# Fitting antibody loops to nitrilotriacetate monooxygenase component B

This site on bacterial nitrilotriacetate monooxygenase component B posed a mixed chemical problem. An arginine-rich helix presented charged, flexible side chains, while nearby strands and loops offered aromatic rings and backbone groups. A binder had to suit both surfaces at once.

Target sequence: MTLPMRAQPFDTRDYRRALGQFATGVCVVTTRDADGHPQGLTVNSFSSVSLDPPLVLWSLTTDSAILPAFQHAGHFAVNVLASDQMDVSNRFASPGERFQGLDWESGHADLPLLSGCLANFECKTVATHPGGDHLIFIGEVMRYDARPGEPLIYSGGRYAVAEPHPGFD

Starting antibody Fv: VH: EVKLEESGGGLVQPGGSMKLSCVASGFTVNKYSMNWVRQSPEKGLDWVAEIYLFGTTTVTHYAESVKGRFTISRDDSKNSVYLQMNNLRPEDTGIYYCTPSSYDLPYWGQGTLVTVSA VL: DVVMTQTPLSLPVSLGDQASISCRSSQSANEGIFQSDIHWFLQKPGQSPKLLIYKETNRASGVPERFSGSGSGTDFTLKISRVEAEDLGVYFCSQEFVNFTTFGGGTKLEIK

Predicted structure:
């Protein structure tokens, strides 16, 4: 006896609205393609997984033109965006030359690290898993750097900024 | 049978106001995201506004070009959607369509013409 | 603002030709943070727009198999394998987000 399928397909827009109730940070995930060119895209699917070993995850649609670069490289960096980096977020979700004119440097494994971020995690890909229409990347964090600042938030289909909860006072 | 009928368009001077109506039958408007989309020869199709229920809360969204000037509303007892347009500009000229955001209800009304001209 | 750039603006064809219409978005549709759907519409003279393709590749009810949609990321294509007279009109793409929708500028499919 198989488990029943969903009775009706979800209305995609309503389902996305429901998912958007969970606020996230915003990241740019970066790597180098087979020709050594930097590649990257804006995501909000970043999550911590484990402290020992130090694992993180993120996911990418299987239709993405840059999926082969992430699969081939075996490494990626997660660049956690600050509240003043909305233009960086938009850049890595747009066509064109994403890295030209941007302040960045190469890290270990030659990973592109974006400047001005709250954190940079340099990861080795240790597993990938199918997740429906996405591929889930599990990475072991080999190095990280972090600094204080205000995060760029994504909530309800909109960018936002954080404010301390009034209950702290 | 599903029907959408827009009305309330006409000629108005810049700075004027106008209210459009959309009466639906054959489906319940508050179960869908309802939209106003306008069309002009110069700009083609241009999404204007949206109204839907999220849980029990009415939510609205507007194109940047109309924010603060237009208000979308719904009257569930009349199964109708409205668009109040204030401070009208010549670039608001076009045919205004009412349509749900649903591919299983891909119906557009015939539209109502709004002309903003001195 | 998200912009859909639709090309060509005008596509003259002979009946029986294959036709291809492109839309490029300034914001990725089906990857990364900005989840959205791409749709295609046909507007015949004197009529309201009619849905042809939804969610990039799915034909709406009653749409002939000669219409197909494809693409991912920022680039999307509508193809008509053999143009018929009833296919003439203006084609629009749209990108539907949770909070707004944007349309391409249109492509007029017309006889040479």
């Amino acid at each position: 006896m198989t488990l029943p399928m969903r009775a009706q397909p979800f209305d995609t827009r309503d389902y996305r609205r429901a998912l958007g109730q969970f606020a996230t940070g915003v990241c740019v995930v970066t790597t180098r393609d087979a020709d050594g060119h930097p590649q990257g895209l804006t995501v909000n699917s970043f999550s911590s997984v484990s402290l020992d070993p130090p694992l993180v995850l993120w996911s990418l649609t299987t239709d993405s033109a840059i999926l082969p670069a992430f699969q081939h490289a075996g490494h990626f960096a997660v660049n956690v965006l600050a509240s003043d980096q909305m233009d960086v977020s938009n850049r890595f979700a747009s066509p064109g030359e994403r890295f030209q004119g941007l302040d960045w440097e190469s890290g270990h494994a030659d990973l592109p690290l974006l400047s001005g971020c709250l954190a940079n995690f340099e990861c080795k890909t240790v597993a990938t898993h199918p997740g429906g229409d996405h591929l889930i990347f599990i990475g072991e964090v080999m190095r990280y750097d972090a600094r204080p600042g205000e995060p760029l938030i994504y909530s309800g289909g909109r960018y936002a900024v954080a404010e301390p909860h009034p209950g702290f006072d | 049978e599903v029907k959408l009928e827009e009305s309330g368009g006409g000629l108005v001077q810049p700075g004027g106001s106008m209210k459009l109506s959309c009466v639906a039958s054959g489906f319940t408007v508050n179960k869908y995201s309802m939209n106003w989309v306008r069309q002009s020869p110069e700009k083609g199709l241009d999404w204007v506004a949206e109204i839907y229920l999220f849980g029990t809360t009415t939510v609205t969204h507007y194109a940047e070009s109309v924010k603060g000037r237009f208000t979308i509303s719904r009257d569930d007892s009349k199964n109708s959607v409205y668009l109040q347009m204030n401070n009208l500009r010549p670039e608001d000229t076009g045919i205004y369509y009412c349509t749900p955001s649903s591919y299983d209800l891909p119906y557009w009304g015939q539209g109502t013409l709004v002309t903003v001209s001195a | 603002d998200v912009v859909m750039t639709q090309t060509p603006l005008s596509l003259p064809v002979s009946l029986g030709d294959q036709a291809s219409i492109s839309c490029r978005s300034s914001q990725s549709a089906n990857e990364g943070i900005f989840q959205s759907d791409i749709h295609w519409f046909l507007q015949k003279p004197g009529q309201s727009p009619k849905l042809l393709i939804y969610k990039e590749t799915n034909r709406a009810s009653g749409v002939p198999e000669r219409f197909s949609g494809s693409g991912s990321g920022t680039d999307f294509t509508l193809k008509i394998s053999r143009v018929e007279a009833e296919d003439l009109g203006v084609y629009f793409c749209s990108q539907e987000f949770v909070n707004f929708t944007t349309f391409g500028g249109g492509t007029k499919l017309e006889i040479k």

Every structure and outcome described here came from computational prediction rather than measurement. H: and L: mark the antibody's heavy and light chains, each numbered sequentially, and unprefixed residues belong to the target. Each variant was made from, and compared with, the best design so far.

## L: isoleucine 33 to proline

This change was computed to be favorable and was kept. In the first light-chain loop, CDR-L1, isoleucine had packed against Val26, Thr42, Val43, Asn44 and Tyr154, with a backbone hydrogen bond to Thr42. Proline retained the Asn44 and Tyr154 packing, and its backbone bonded to Tyr154 instead. Nearby, L:Asn30 gained a hydrogen bond to Asp63. Since proline touched less of the target, the benefit may have come from its ring restraining the loop.

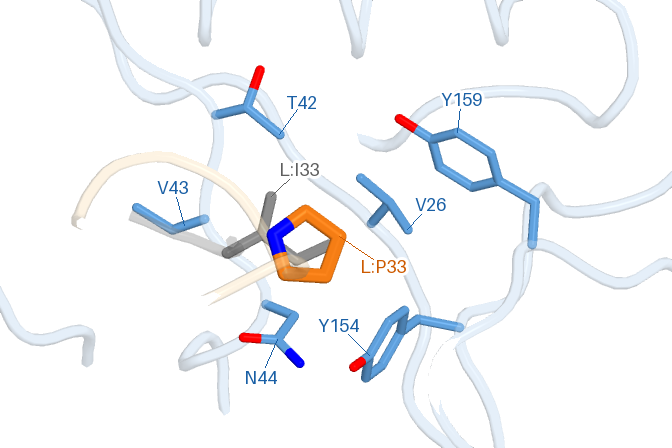
L: isoleucine 33 to proline near Thr42, Asn44 and Tyr154, with the old side chain gray, the new orange and target residues blue. In every panel, a dashed line is a polar contact in that particular model; the text goes by what most predictions agree on, which may be fewer bonds.

## L: phenylalanine 100 to leucine

Leucine was expected to hurt and was discarded. Both side chains at this CDR-L3 position only grazed Arg13. Contacts shifted in CDR-L1, suggesting an indirect effect, but they did not clearly explain the result.

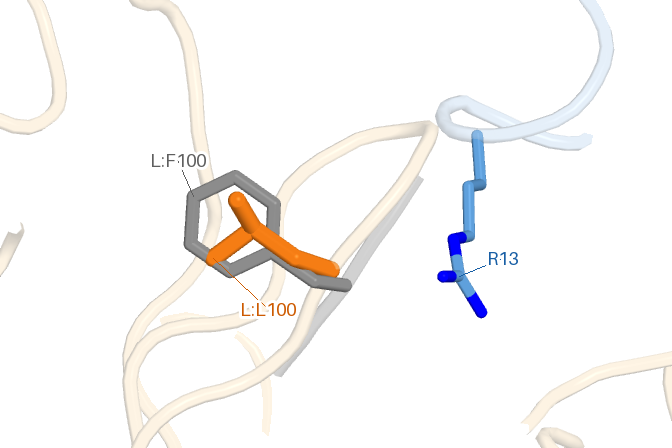
L: phenylalanine 100 to leucine beside Arg13.

## L: serine 36 to glutamate, L: aspartate 37 to leucine, L: valine 98 to glutamate and L: asparagine 99 to tyrosine

The combination was computed to be strongly unfavorable, yielding no reliable binding arrangement. L:Ser36 had scarcely reached Arg16, but L:Asp37 had formed a salt bridge with it, which leucine could not supply. L:Val98 had packed against Arg16 and Arg17, and L:Asn99 had bonded to the backbone of Gly156 and Gly157. Any of these replacements could have contributed.

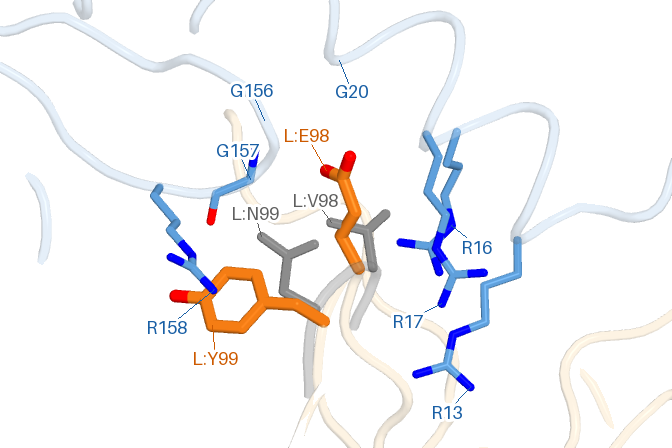
L: valine 98 to glutamate and L: asparagine 99 to tyrosine near Arg16, Arg17, Gly156 and Gly157.

## H: glutamate 50 to glutamine, H: tyrosine 52 to arginine and L: proline 33 to phenylalanine

These changes were expected to hurt badly, and the antibody could not be placed with confidence. H:Glu50 had formed salt bridges with Arg13 and Arg17, and H:Tyr52 had rested against Arg17. Removing a negative charge and adding a positive one plausibly disfavored this cationic patch. Phenylalanine might also have crowded the space by Asn44 and Tyr154.

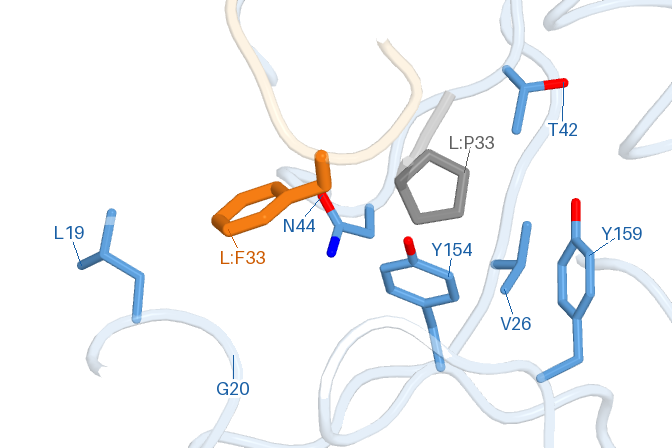
L: proline 33 to phenylalanine near Thr42, Asn44 and Tyr154.

## L: serine 28 to alanine

Alanine was computed to be unfavorable and was not retained. The backbone hydrogen bond to Ala93 survived, but packing against that residue disappeared, as did the contacts of L:Asn30 with Thr61 and Asp63. The serine hydroxyl may have helped position this version of CDR-L1.

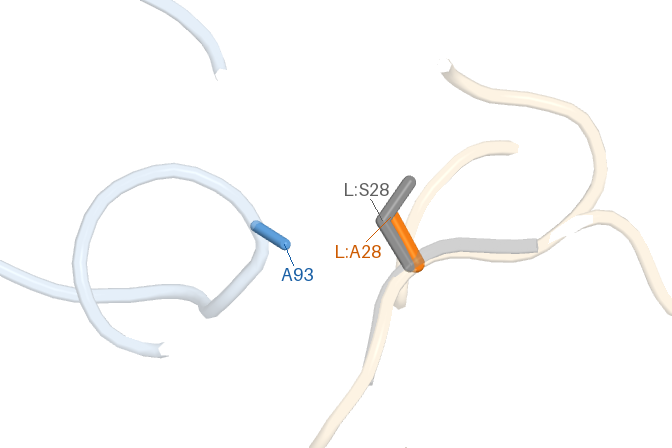
L: serine 28 to alanine beside Ala93.

## L: phenylalanine 100 to tyrosine

The added hydroxyl was expected to hurt, so phenylalanine stayed. Tyrosine likewise only brushed Arg13. Elsewhere, L:Gly32 lost a backbone hydrogen bond to Thr42, while L:Pro33 and L:Phe34 gained packing there. These mixed shifts offered no clear explanation.

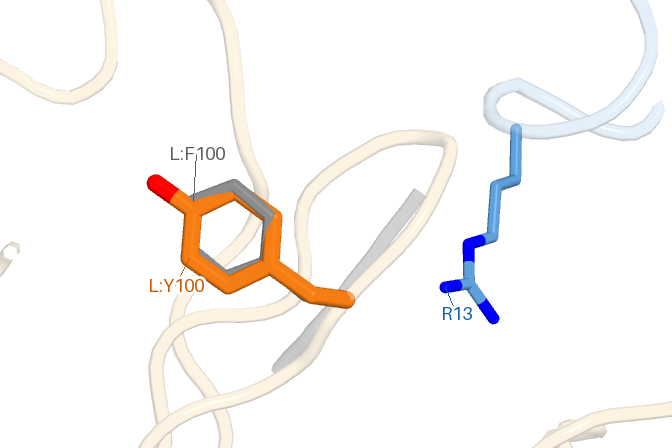
L: phenylalanine 100 to tyrosine beside Arg13.

## L: asparagine 99 to phenylalanine

This change was computed to be unfavorable and was dropped. Asparagine had hydrogen-bonded to the backbone of Gly156 and Gly157, whereas phenylalanine packed against Gly157 and Arg158. Exposed glycine backbone probably suited a polar amide better than a nonpolar ring.

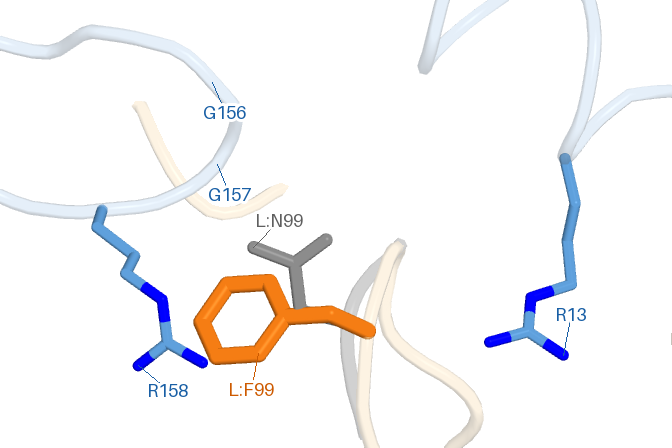
L: asparagine 99 to phenylalanine near Gly156, Gly157 and Arg158.

## H: phenylalanine 54 to leucine, L: glutamate 31 to tyrosine, L: aspartate 37 to glutamine and L: phenylalanine 97 to glutamine

Together these were expected to hurt severely, and no dependable complex emerged. H:Phe54 had covered Arg17, Ala18 and Gln21, and the backbone of L:Phe97 had bonded to Arg13. L:Glu31 and L:Asp37 had formed salt bridges with Arg98 and Arg16, respectively. Neutralizing both acids was a plausible cost, though no change was isolated.

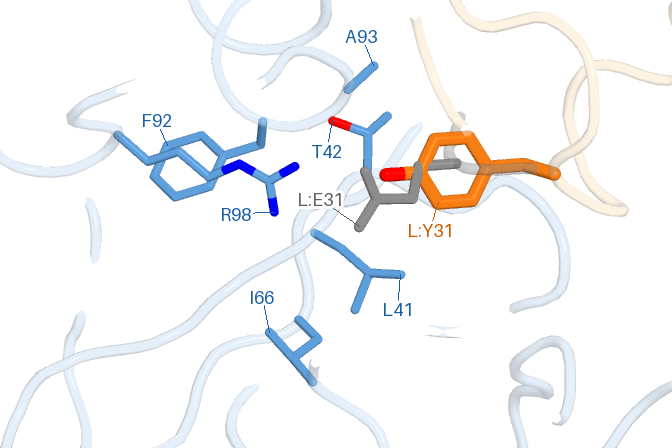
L: glutamate 31 to tyrosine near Leu41, Ala93 and Arg98.

## L: serine 36 to alanine

The computed effect was unfavorable, and serine remained. Neither residue made much contact with Arg16. Although some contacts formed elsewhere, the hydrogen bonds from L:Asn30 to Asp63 and from L:Pro33 to Tyr154 vanished, hinting that serine influenced the loop's shape.

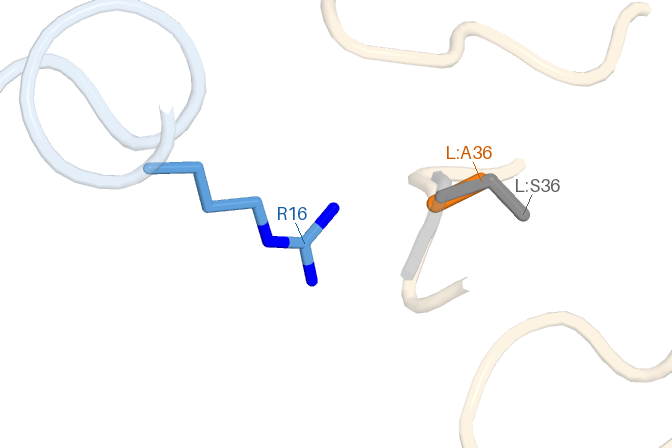
L: serine 36 to alanine beside Arg16.

## H: tyrosine 52 to serine, L: glycine 32 to glutamate and L: asparagine 99 to aspartate

This set was computed to be highly unfavorable and left the binding geometry uncertain. Serine removed the ring that had packed against Arg17. Glutamate put a long, charged side chain where glycine had bonded to the Thr42 backbone. Aspartate lacked the side-chain hydrogen-bond donor that asparagine could offer Gly156 and Gly157. Their separate costs were unknown.

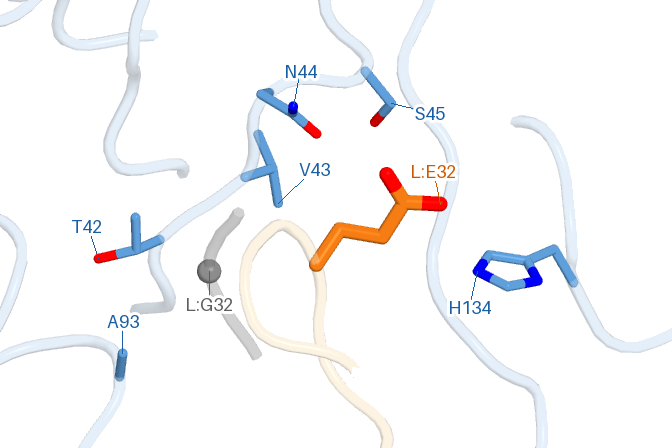
L: glycine 32 to glutamate near Thr42, Val43 and Asn44.

## H: proline 106 to glycine, L: serine 28 to alanine, L: glycine 32 to alanine and L: phenylalanine 100 to tyrosine

This variant was expected to help and became the best design so far. Neither residue at H:106 contacted the target steadily. L:Ala28 kept the backbone bond to Ala93, and L:Tyr100 still grazed Arg13. L:Ala32 gave up glycine's bond to Thr42 and lightly touched Thr42, Val43 and Asn44. Meanwhile, L:Glu31 traded its Arg98 salt bridge for packing against Val43 and a hydrogen bond to the Thr61 backbone.

The changes at L:28 and L:100 had each been unfavorable alone. Either the other changes outweighed them, or their effects depended on context.

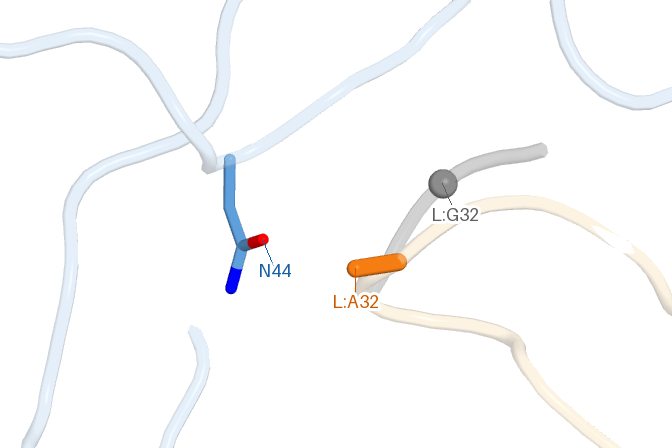
L: glycine 32 to alanine beside Asn44, with the old binder laid onto the new pose.

## H: lysine 31 to glutamate, H: threonine 58 to serine and L: phenylalanine 97 to histidine

These changes were computed to be favorable and were all carried forward. Neither heavy-chain position touched the target consistently, before or after, and histidine preserved the backbone bond to Arg13. L:Asn99 regained a hydrogen bond to Gly156, while L:Ser26 lost one to Ser94. The more negative heavy chain might have suited the arginine-rich helix, but the contacts did not establish a cause.

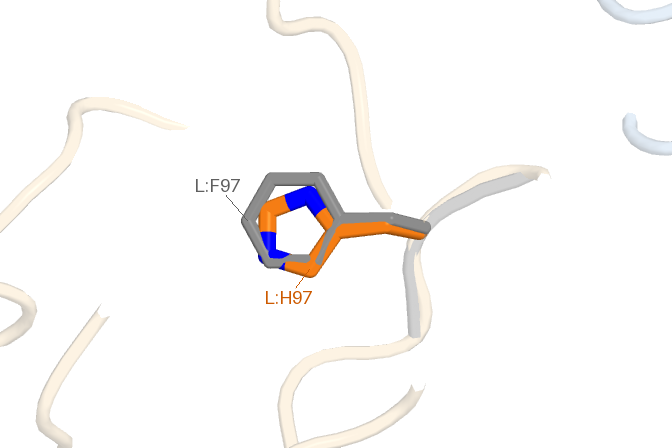
L: phenylalanine 97 to histidine, with no target residue close enough to be drawn.

## H: tyrosine 52 to asparagine, H: phenylalanine 54 to leucine, L: proline 33 to lysine and L: glutamine 35 to serine

The variant was expected to hurt greatly and produced no trustworthy pose. Both heavy-chain rings that had packed against Arg17 were gone. Lysine introduced charge and flexibility where proline had fitted against Val43, Asn44 and Tyr154. L:Gln35 had bonded to Arg16 through its backbone, which serine could in principle also do. Responsibility could not be divided among them.

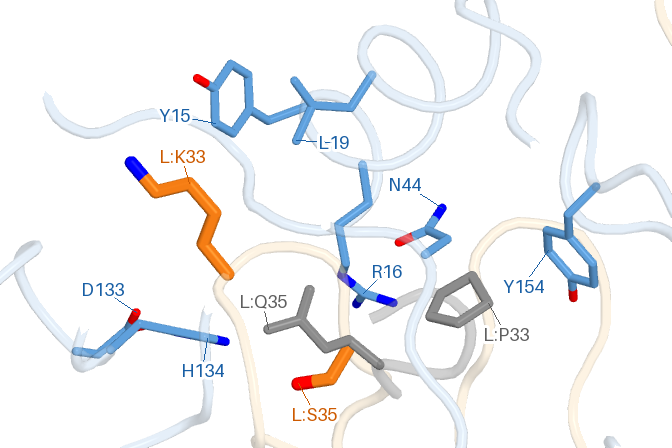
L: proline 33 to lysine and L: glutamine 35 to serine near Arg16, Asn44 and Tyr154, with the variant laid onto the earlier design's pose.

## L: lysine 55 to phenylalanine

This single change was computed to be strongly unfavorable and was rejected. The CDR-L2 lysine had hydrogen-bonded to Thr12, which phenylalanine only skimmed. L:Asn30 and L:Ser72 also lost their bonds to Asp63, suggesting that the polar contact helped seat the light chain.

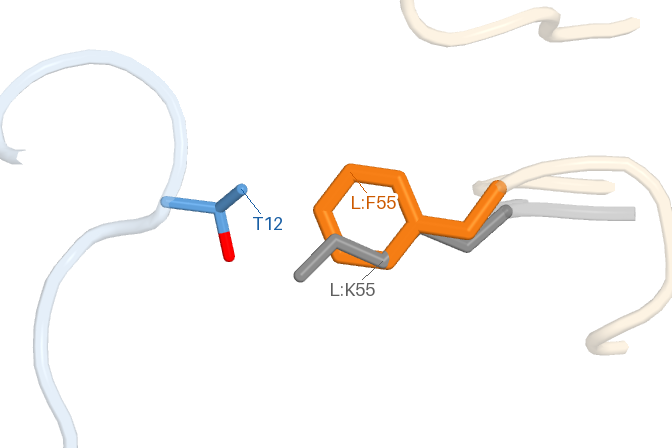
L: lysine 55 to phenylalanine beside Thr12.

## L: phenylalanine 34 to methionine

Methionine was expected to hurt substantially and was set aside. Phenylalanine had packed against Thr42, Ala93, Tyr154 and Tyr159, but methionine retained only the tyrosines. L:Asn30 also lost contact with Thr61 and Asp63. A broad, rigid ring apparently filled this space better than a flexible chain.

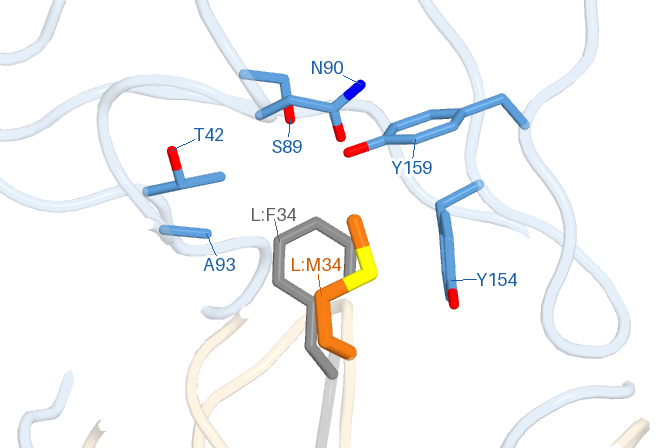
L: phenylalanine 34 to methionine among Thr42, Ala93, Tyr154 and Tyr159.

## The resulting design

The best design overall combined H:Glu31, H:Ser58 and H:Gly106 with L:Ala28, L:Ala32, L:Pro33, L:His97 and L:Tyr100. It was computed to be far more favorable than the start, with a confidently predicted interface.

Final sequence: VH: EVKLEESGGGLVQPGGSMKLSCVASGFTVNEYSMNWVRQSPEKGLDWVAEIYLFGTTSVTHYAESVKGRFTISRDDSKNSVYLQMNNLRPEDTGIYYCTPSSYDLGYWGQGTLVTVSA VL: DVVMTQTPLSLPVSLGDQASISCRSSQAANEAPFQSDIHWFLQKPGQSPKLLIYKETNRASGVPERFSGSGSGTDFTLKISRVEAEDLGVYFCSQEHVNYTTFGGGTKLEIK

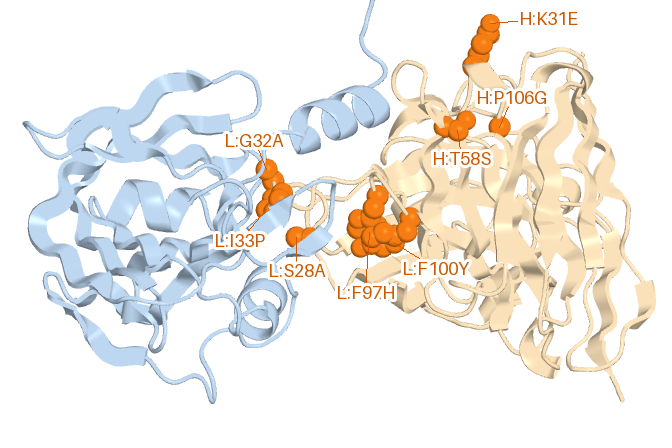
The final complex, with the target pale blue, the binder pale orange and side chains differing from the start as orange spheres.

## What this target wants from a binder

At the arginine-rich helix, the predictions favored acids backed by packing. H:Glu50 paired with Arg13 and Arg17, L:Glu96 with Arg13, and L:Asp37 with Arg16, while H:Tyr52, H:Phe54 and L:Val98 packed against Arg17. These positions were changed only in groups, if at all, so their individual importance remained uncertain.

Single changes gave firmer guidance. The predictions favored compact proline at L:33 and an aromatic ring at L:34 near Tyr154, with hydrogen-bonding side chains at L:55 for Thr12 and L:99 for Gly156. They argued against replacing those polar groups with nonpolar rings, stripping acids and aromatics from beside the arginines, or assuming that lightly contacting positions such as L:36 and L:100 could be changed freely.